A single phenylalanine, in a loop just beyond a short helix, was the most distinctive residue of this site. The target was a pentapeptide repeat-containing protein from Fischerella, possibly just one domain of it, and the binder was an antibody Fv.

Target sequence: MDADLIFANFTGADITKADLRGATLNETIWINALVNKCEFGEGIGLSNQQRQYLLLGGVIFSSSKLD

Starting design: VH: EVQLQQSGPELVKPGASVKISCKASGYTFTNYAMHWVKQSHGKSLEWVGYTFLAYDLEGYNQKFKSKATLTLDNSSRTAYMELRSLTSEDSAVYYCVRGGSRENAFELAYWGQGTTLTVSS VL: DIKMTQSPSSMYASLGERVTITCKASQGIRNFLSWFQQKPGKSPKTLIYRASNLADGVPSRFSGSGSGQDYSLTISSLEYEDMGIYYCLQLSVNSSTFGAGTKLELK

Modelled complex:
Amino acid sequence: MDADLIFANFTGADITKADLRGATLNETIWINALVNKCEFGEGIGLSNQQRQYLLLGGVIFSSSKLD
Amino acid sequence: EVQLQQSGPELVKPGASVKISCKASGYTFTNYAMHWVKQSHGKSLEWVGYTFLAYDLEGYNQKFKSKATLTLDNSSRTAYMELRSLTSEDSAVYYCVRGGSRENAFELAYWGQGTTLTVSS
Amino acid sequence: DIKMTQSPSSMYASLGERVTITCKASQGIRNFLSWFQQKPGKSPKTLIYRASNLADGVPSRFSGSGSGQDYSLTISSLEYEDMGIYYCLQLSVNSSTFGAGTKLELK
């Protein structure tokens, strides 16, 4: 079951290695979150600025161009 | 054997533009970020920016937003950095640098050999 | 506007000695810090990423530590090939700052 995490606030959360593939992430907040090796799938609902921030933190996204 | 082969040295006049190339081999070009770094004579290194084809992302050091344009050509597996409105302050060695694995995209993992740019009247 | 203060600017050390080089950030950087080695006429080589992770192919005598504003690179037993200039780098989205470098020379 894919999680609906719209408006979730992960400020300061430690979710290292968590699996969020298929989650809906619109309007989420990630300030100071520990996200290394977290699986985000396509990152549904994240802005490009959020995706850059999360990549810096070690998040793994899916893409049809990856192989 | 990751390899980043940069274009040769450039001698250019103030006010001109230059485009430095970085041809990649030994890995899947789309799967890694490409970073650019400037090293001025007798000075430390400066991060210019990056491109990441798989995620359609790019970012620039604020200092370089008006100076540099980073582009990619996947068919030739080549990254480019264009520097415009050149002054003597742009004289430096420029490196392309492949990023790390997917969770370490901002690791500066593999460096090209450098391209020397000299801006002289 | 994060400033990186790297110390010392240069040093001499003997083979087999333990060497420590430090970087201090002007504000907390959450361990987004890398260490690089550069030998004369060569491209930099990555040693450590995210404060404490050893890069592929780097000898185990190198280690990184630190958190918040204070970070260190340690060479447990100095070898001849370790001569060169060492840089730290703090990473952030759209802005990154290298330290000024530490030149390491044999006594």
């Amino acid at each position: 079951m894919d999680a609906d995490l719209i408006f979730a606030n992960f400020t300061g959360a430690d979710i290292t290695k968590a699996d969020l593939r298929g989650a809906t992430l619109n309007e989420t907040i990630w300030i100071n979150a520990l996200v290394n090796k977290c699986e985000f799938g396509e990152g549904i609902g994240l802005s490009n600025q959020q995706r850059q921030y999360l990549l810096l933190g070690g998040v793994i996204f899916s893409s049809s161009k990856l192989d | 054997e990751v390899q980043l082969q940069q274009s040769g040295p450039e001698l250019v006049k103030p006010g001109a533009s230059v485009k430095i190339s970085c041809k990649a081999s030994g890995y899947t070009f789309t799967n890694y970020a490409m970073h650019w770094v400037k090293q001025s004579h007798g000075k430390s290194l400066e991060w210019v920016g990056y491109t990441f084809l798989a995620y359609d992302l790019e970012g620039y050091n604020q200092k370089f937003k008006s100076k540099a344009t980073l582009t990619l050509d996947n068919s030739s597996r080549t990254a480019y950095m264009e520097l415009r409105s050149l002054t003597s302050e742009d004289s430096a060695v420029y490196y392309c640098v492949r990023g790390g694995s997917r969770e370490n995209a901002f690791e500066l993992a593999y460096w090209g050999q450098g391209t020397t740019l000299t801006v002289s009247s | 506007d994060i400033k990186m203060t790297q110390s010392p600017s240069s040093m001499y050390a003997s083979l087999g000695e333990r060497v420590t080089i430090t970087c201090k950030a002007s504000q907390g950087i959450r361990n987004f810090l890398s260490w690089f080695q550069q030998k004369p006429g060569k491209s930099p080589k990555t040693l450590i990423y995210r404060a404490s992770n050893l890069a592929d192919g780097v000898p185990s005598r190198f280690s990184g530590s630190g958190s918040g504003q204070d970070y260190s690179l340690t060479i447990s037993s100095l070898e001849y090939e370790d001569m060169g200039i060492y840089y730290c780098l703090q990473l952030s989205v759209n802005s990154s700052t290298f330290g000024a470098g530490t030149k390491l020379e044999l006594k």

Every structure and every effect on binding described here came from computation, and none was measured. Numbering runs sequentially along each chain. Binder residues carry VH or VL, and unlabelled residues belong to the target.

That phenylalanine was Phe61. The helix before it presented Gln52, Tyr53, Leu55 and Leu56, and the tail after it ended in Lys65, Leu66 and Asp67. The starting design served as the initial running best.

The first mutation was VH Y55L, in CDR-H2. The tyrosine lay against Leu55, Phe61, Ser63 and Leu66, hydrogen-bonding to the Phe61 backbone and, through its own backbone, to Arg51. Against the running best, the predicted outcome was a loss. The mutant could not be placed reliably on the target. Leucine keeps the hydrophobic character but probably lacked the reach and polar tip that this position used.

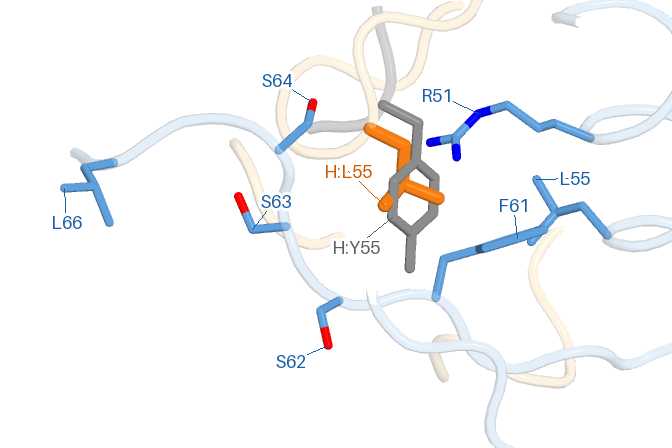
VH Y55L near Arg51, Leu55 and Phe61, with the old side chain in gray, the new one in orange and target residues in blue. Each close-up shows one of several predicted models, with close polar atoms joined by dashes; the text counts only contacts that most of the models share.

VL S92R replaced a CDR-L3 serine that only grazed Leu56. In the modelled complex, this change sharply reduced affinity. No dependable binding mode emerged, perhaps because a long, charged side chain was hard to accommodate beside a leucine.

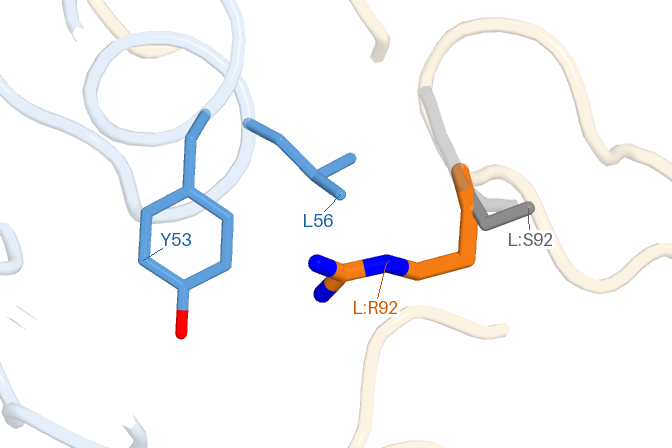
VL S92R near Tyr53 and Leu56, with the mutant superimposed on the earlier design's pose.

VH T28R and VH F106M came together. The threonine, in CDR-H1, had no lasting target contact, while the phenylalanine, in CDR-H3, rested against Leu55 and Leu56. The double mutant was predicted to grip the target more tightly and became the running best. VH Arg28 reached Asp67, VH Met106 kept both leucine contacts, and VH Arg102 gained a salt bridge to Glu39. A positive charge near the acidic tail and a flexible side chain against the helix were both plausible benefits, but this mutant could not separate them.

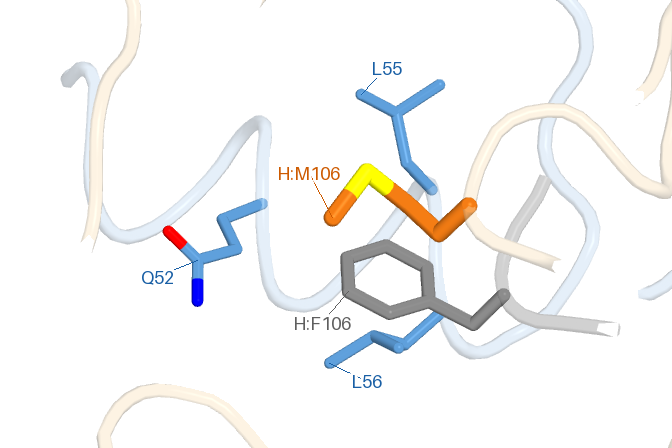
VH F106M beside Gln52, Leu55 and Leu56.

VL F32K altered a CDR-L1 phenylalanine that covered Leu56 and Gly57. Swapped into the running best, it severely impaired predicted binding. The model found no convincing pose. This nonpolar patch probably offered lysine nothing to repay the cost of burying its charge.

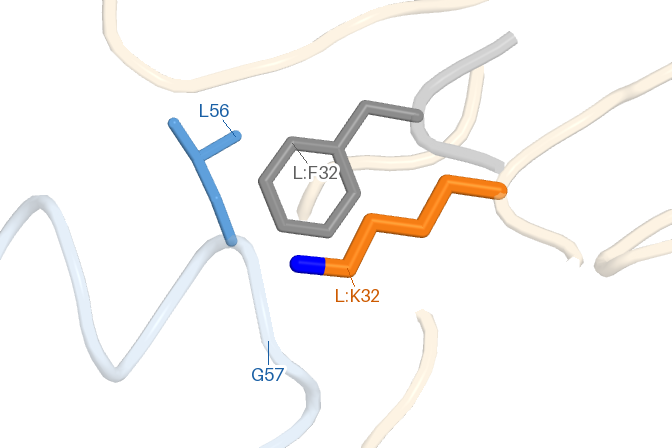
VL F32K beside Leu56 and Gly57.

VL L91Y changed a CDR-L3 leucine that also touched Leu56. The model returned greatly impaired binding. The mutant's placement was uncertain, and a likely explanation was that the larger, rigid ring crowded a spot that leucine had fitted.

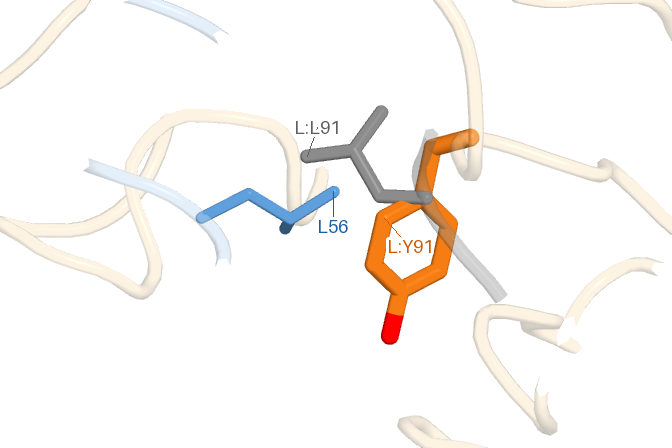
VL L91Y beside Leu56.

VH Y55N returned to the CDR-H2 tyrosine, whose only steady contact in the running best of that time was Phe61. The computed outcome was a loss. Asparagine touched Phe61 and Arg51 and hydrogen-bonded to the latter. VH Thr30 and VH Leu57 picked up contacts, but VH Asn31 lost Leu66 and its bond to the Asp67 backbone. The new hydrogen bond apparently did not make up for the missing ring and the disturbed hold on the tail.

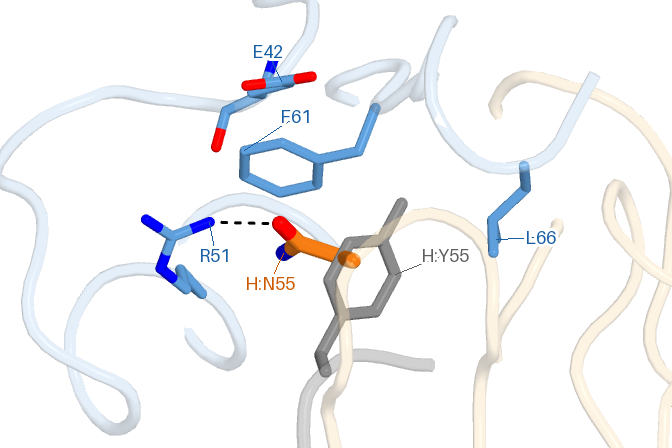
VH Y55N among Glu42, Arg51, Phe61 and Leu66.

VH L53F replaced a CDR-H2 leucine with no consistent target contact. The change was predicted to enhance affinity, and it was carried forward. The new ring leaned against Lys65, and two hydrogen bonds from the binder's backbone returned, VH Ala54 to Ser63 and VH Tyr55 to Arg51. A lysine's hydrocarbon stem makes a good partner for an aromatic face, and that contact may have steadied the whole loop.

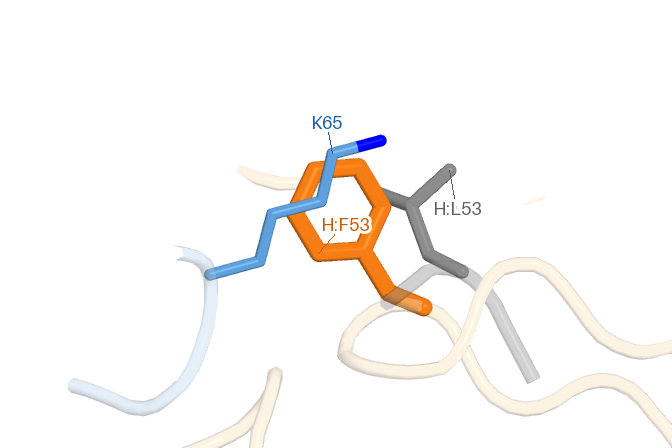
VH L53F beside Lys65.

VH T30N changed a CDR-H1 threonine that lightly brushed Lys65 and Asp67. This form was predicted to hold the target less tightly. Asparagine bonded to the Lys65 backbone and contacted Asp67, but the bond from VH Tyr55 to Arg51 disappeared, as did contacts from VH Glu103 to Gly58 and VL Arg30 to Asn32. The local gain seemed to come at the expense of the wider fit.

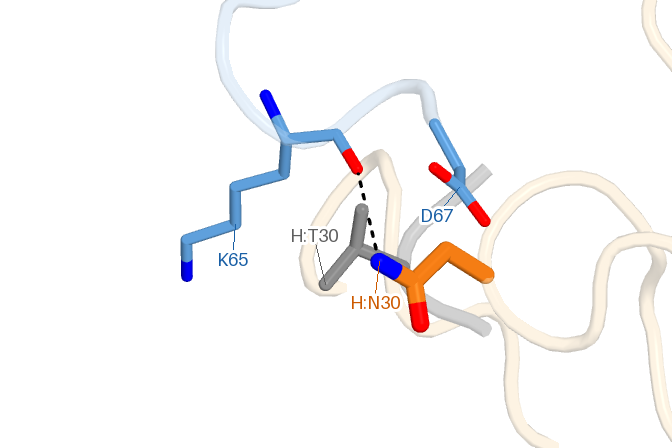
VH T30N beside Lys65 and Asp67.

VH D56Y replaced a CDR-H2 aspartate in marginal contact with Asn48 and Lys65. In the running best, the swap badly impaired computed binding. No trustworthy pose was obtained. Such faint contacts explained little, though the aspartate may have supported the loop's shape or complemented the charge of Lys65.

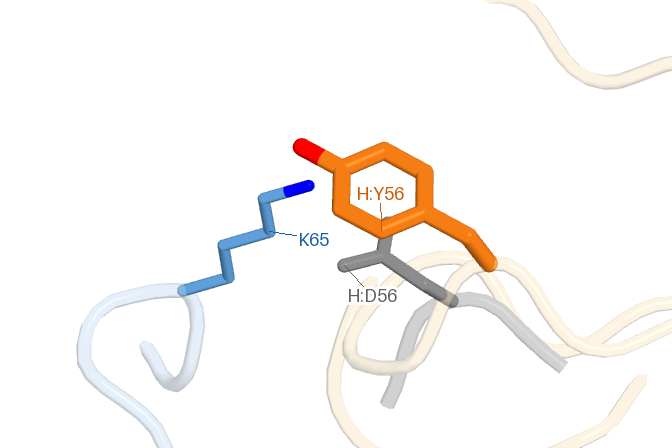
VH D56Y near Lys65, with the mutant superimposed on the earlier design's pose.

VH M106F restored the original phenylalanine where methionine lay against Leu55 and Leu56. The prediction was impaired binding. The ring touched the same two leucines, so the contacts did not account for the difference; perhaps flexible methionine fitted them more closely. This reversal showed that methionine was favored in its own right, while leaving the contribution of VH Arg28 unresolved.

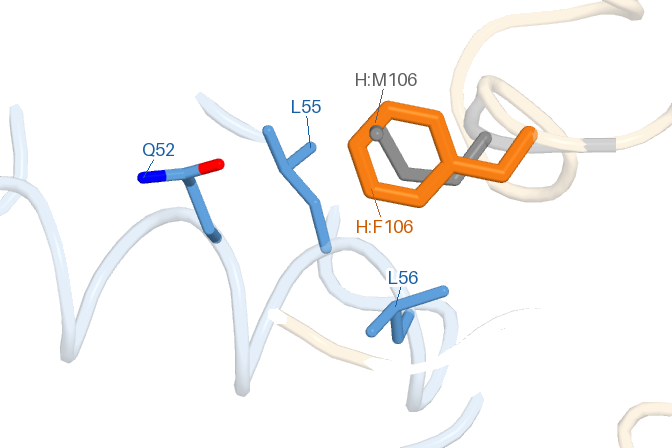
VH M106F beside Gln52, Leu55 and Leu56.

VH R102E reversed the charge of the CDR-H3 arginine that paired with Glu39 and touched Ile60. Compared with the running best, the predicted result was a loss. Glutamate kept the Ile60 contact but not the salt bridge. VH Tyr55 also lost its bond to Arg51, and VL Val93 left Tyr53. Exchanging attraction to Glu39 for repulsion was the likely cause.

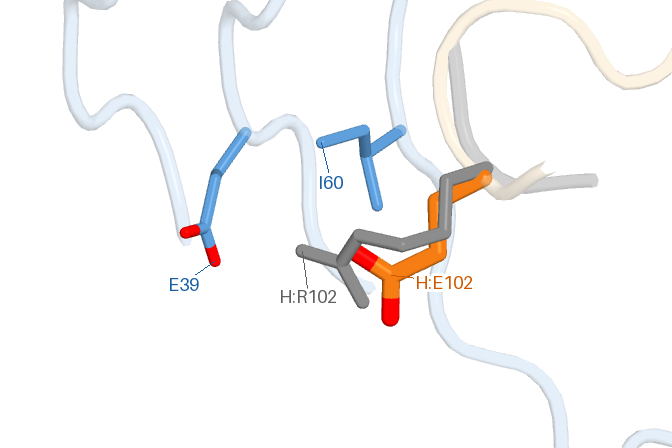
VH R102E beside Glu39 and Ile60.

VH Y50H and VH Y55A replaced two CDR-H2 tyrosines at once. The first touched and hydrogen-bonded to Gln52; the second met Leu55, Phe61 and Ser63 and bonded to Arg51 and the Phe61 backbone. Together the mutations reduced modelled affinity. Histidine made no steady contact, and alanine kept only its backbone bond to Arg51 and a contact with Phe61. The pose shifted, drawing VH Arg28 and VH Asn31 toward Ser63, with the latter leaving Leu66 and Asp67. Both smaller side chains probably gave up useful surface, though their shares were unknown.

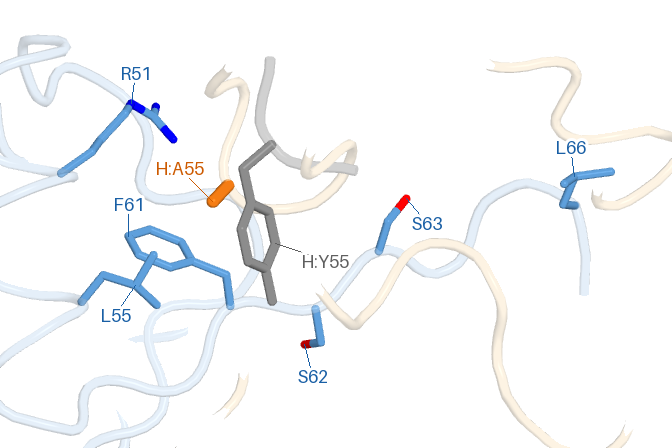
VH Y55A among Arg51, Leu55, Phe61 and Ser63.

VH T30G and VH N31Q altered neighbors in CDR-H1. The threonine skimmed Lys65 and Asp67, while the asparagine touched Leu66 and Asp67 and bonded to the Asp67 backbone. The pair was predicted to loosen the grip. Glycine scarcely reached Leu66, and glutamine held only that residue. New contacts with Leu55, Lys65 and Asn36 appeared elsewhere, but the bond from VH Tyr55 to Arg51 was lost. Either glycine's flexibility or glutamine's extra length could have spoiled the hold on Asp67.

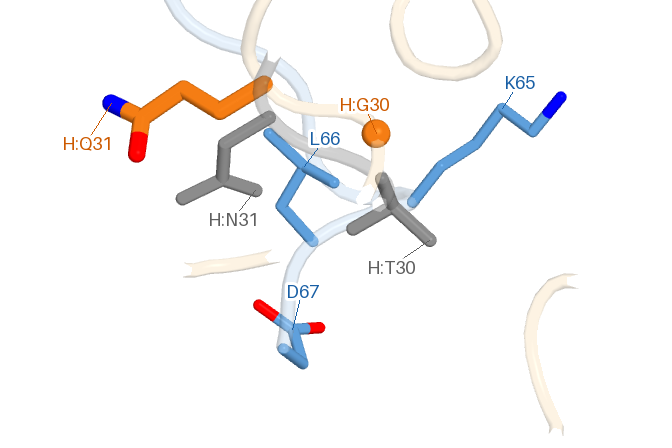
VH N31Q and VH T30G beside Lys65, Leu66 and Asp67.

VH Y55F removed just the hydroxyl from the tyrosine that contacted Leu55, Phe61 and Ser63 and bonded to Arg51 and the Phe61 backbone. The swap greatly impaired predicted binding. Phenylalanine lay against Phe61, Ser62 and Ser63, without Leu55 or either hydrogen bond, although VH Arg28 gained a bond to the Asp67 backbone. The hydroxyl probably held the ring in register. Why a bare ring cost more than leucine or asparagine had in earlier backgrounds was unclear.

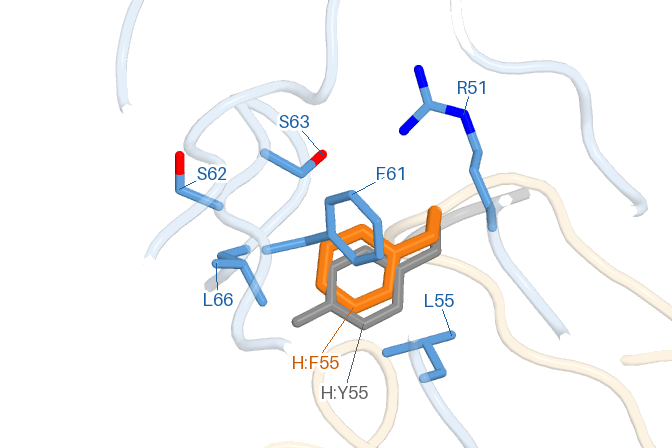
VH Y55F among Arg51, Leu55, Phe61, Ser62 and Ser63.

VH R102W put tryptophan in place of the arginine that engaged Glu39 and Ile60. The model gave severely impaired binding and could not settle on a pose. Like glutamate, tryptophan could not form the salt bridge, and its rigid bulk may have added a clash.

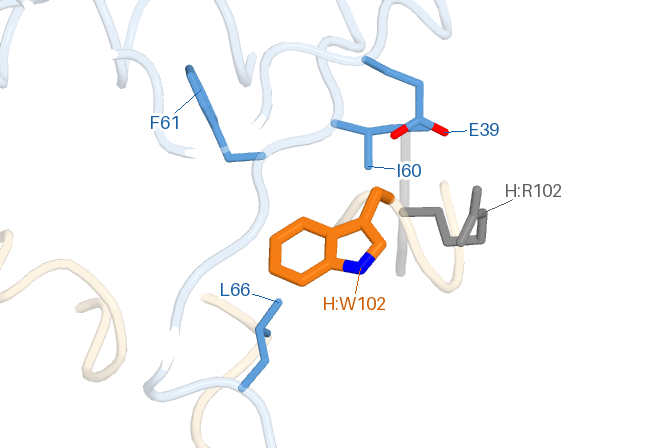
VH R102W near Glu39, Ile60, Phe61 and Leu66, with the mutant superimposed on the earlier design's pose.

VL F32I revisited the phenylalanine over Leu56 and Gly57. Against the running best, the predicted outcome was a gain, and the mutation was kept. Isoleucine touched only Leu56. Nearby, VL Arg30 released Asn32 and moved its hydrogen bond from the side chain of Tyr53 to the backbone. Unlike lysine, isoleucine kept the patch nonpolar, and its smaller size may have let the loop sit better.

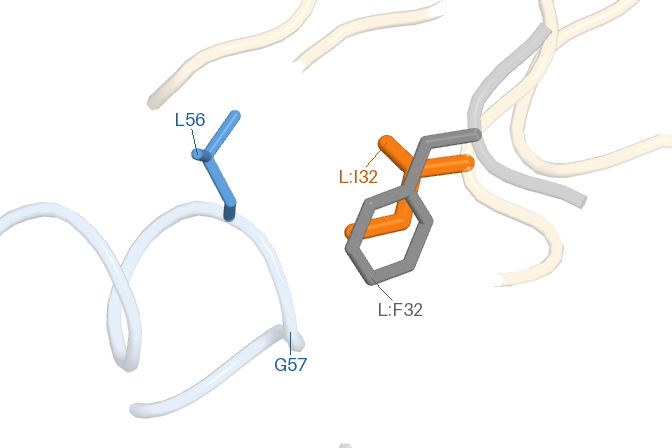
VL F32I beside Leu56 and Gly57.

VH Y50L and VL I32E replaced the tyrosine bonded to Gln52 and the isoleucine against Leu56. In the computed complex, the combination sharply reduced affinity. The new leucine touched Leu56 instead of Gln52, and glutamate found no steady partner. VH Thr30, VH Ala54 and VH Asp56 gained contacts with Lys65, while others with Arg51, Asn48 and Gly58 were lost. Both the missing bond to Gln52 and a charge beside Leu56 could have contributed.

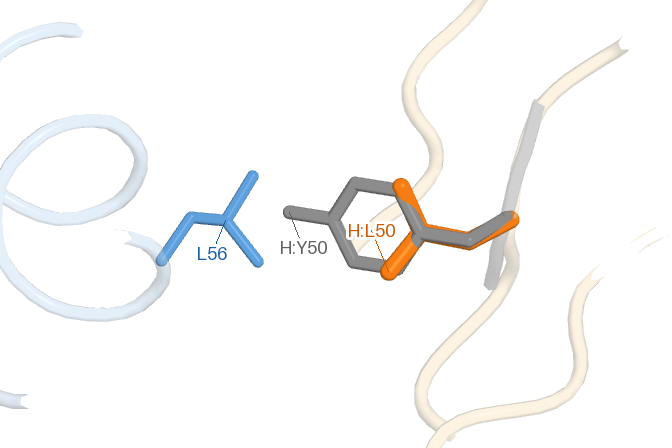
VH Y50L near Leu56, with the old binder superimposed on the new pose.

The best design overall carried VH T28R, VH L53F, VH F106M and VL F32I. It was predicted to bind far better than the starting design, with a confidently modelled interface.

Final design: VH: EVQLQQSGPELVKPGASVKISCKASGYRFTNYAMHWVKQSHGKSLEWVGYTFFAYDLEGYNQKFKSKATLTLDNSSRTAYMELRSLTSEDSAVYYCVRGGSRENAMELAYWGQGTTLTVSS VL: DIKMTQSPSSMYASLGERVTITCKASQGIRNILSWFQQKPGKSPKTLIYRASNLADGVPSRFSGSGSGQDYSLTISSLEYEDMGIYYCLQLSVNSSTFGAGTKLELK

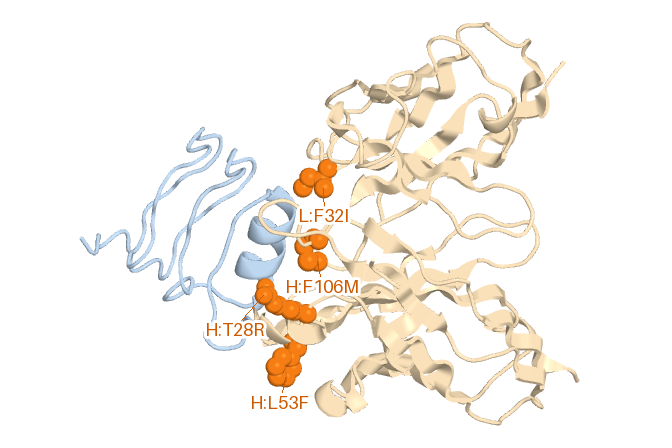
The whole final complex, with the target in pale blue, the binder in pale orange and side chains that differ from the start as orange spheres.

For this target, the predictions favored a fitted, nonpolar surface around Leu55 and Leu56, with methionine at VH 106, isoleucine at VL 32 and leucine at VL 91. Beside Phe61 they favored tyrosine at VH 55, supplying both ring and hydroxyl, and opposite Glu39 they favored arginine at VH 102. The tail was best served by phenylalanine at VH 53 against Lys65, with VH Thr30 and VH Asp56 left alone. VH Tyr50 at Gln52, and VH Arg28 and VH Asn31 at Asp67, also carried the modelled interface, although none was tested singly.

The predictions argued against charge or extra bulk near Leu56, an acid or a large ring facing Glu39, and every replacement tried for VH Tyr55. They favored a new contact only when the wider fit survived, so a hydrogen bond gained at one position had to be weighed against those lost elsewhere.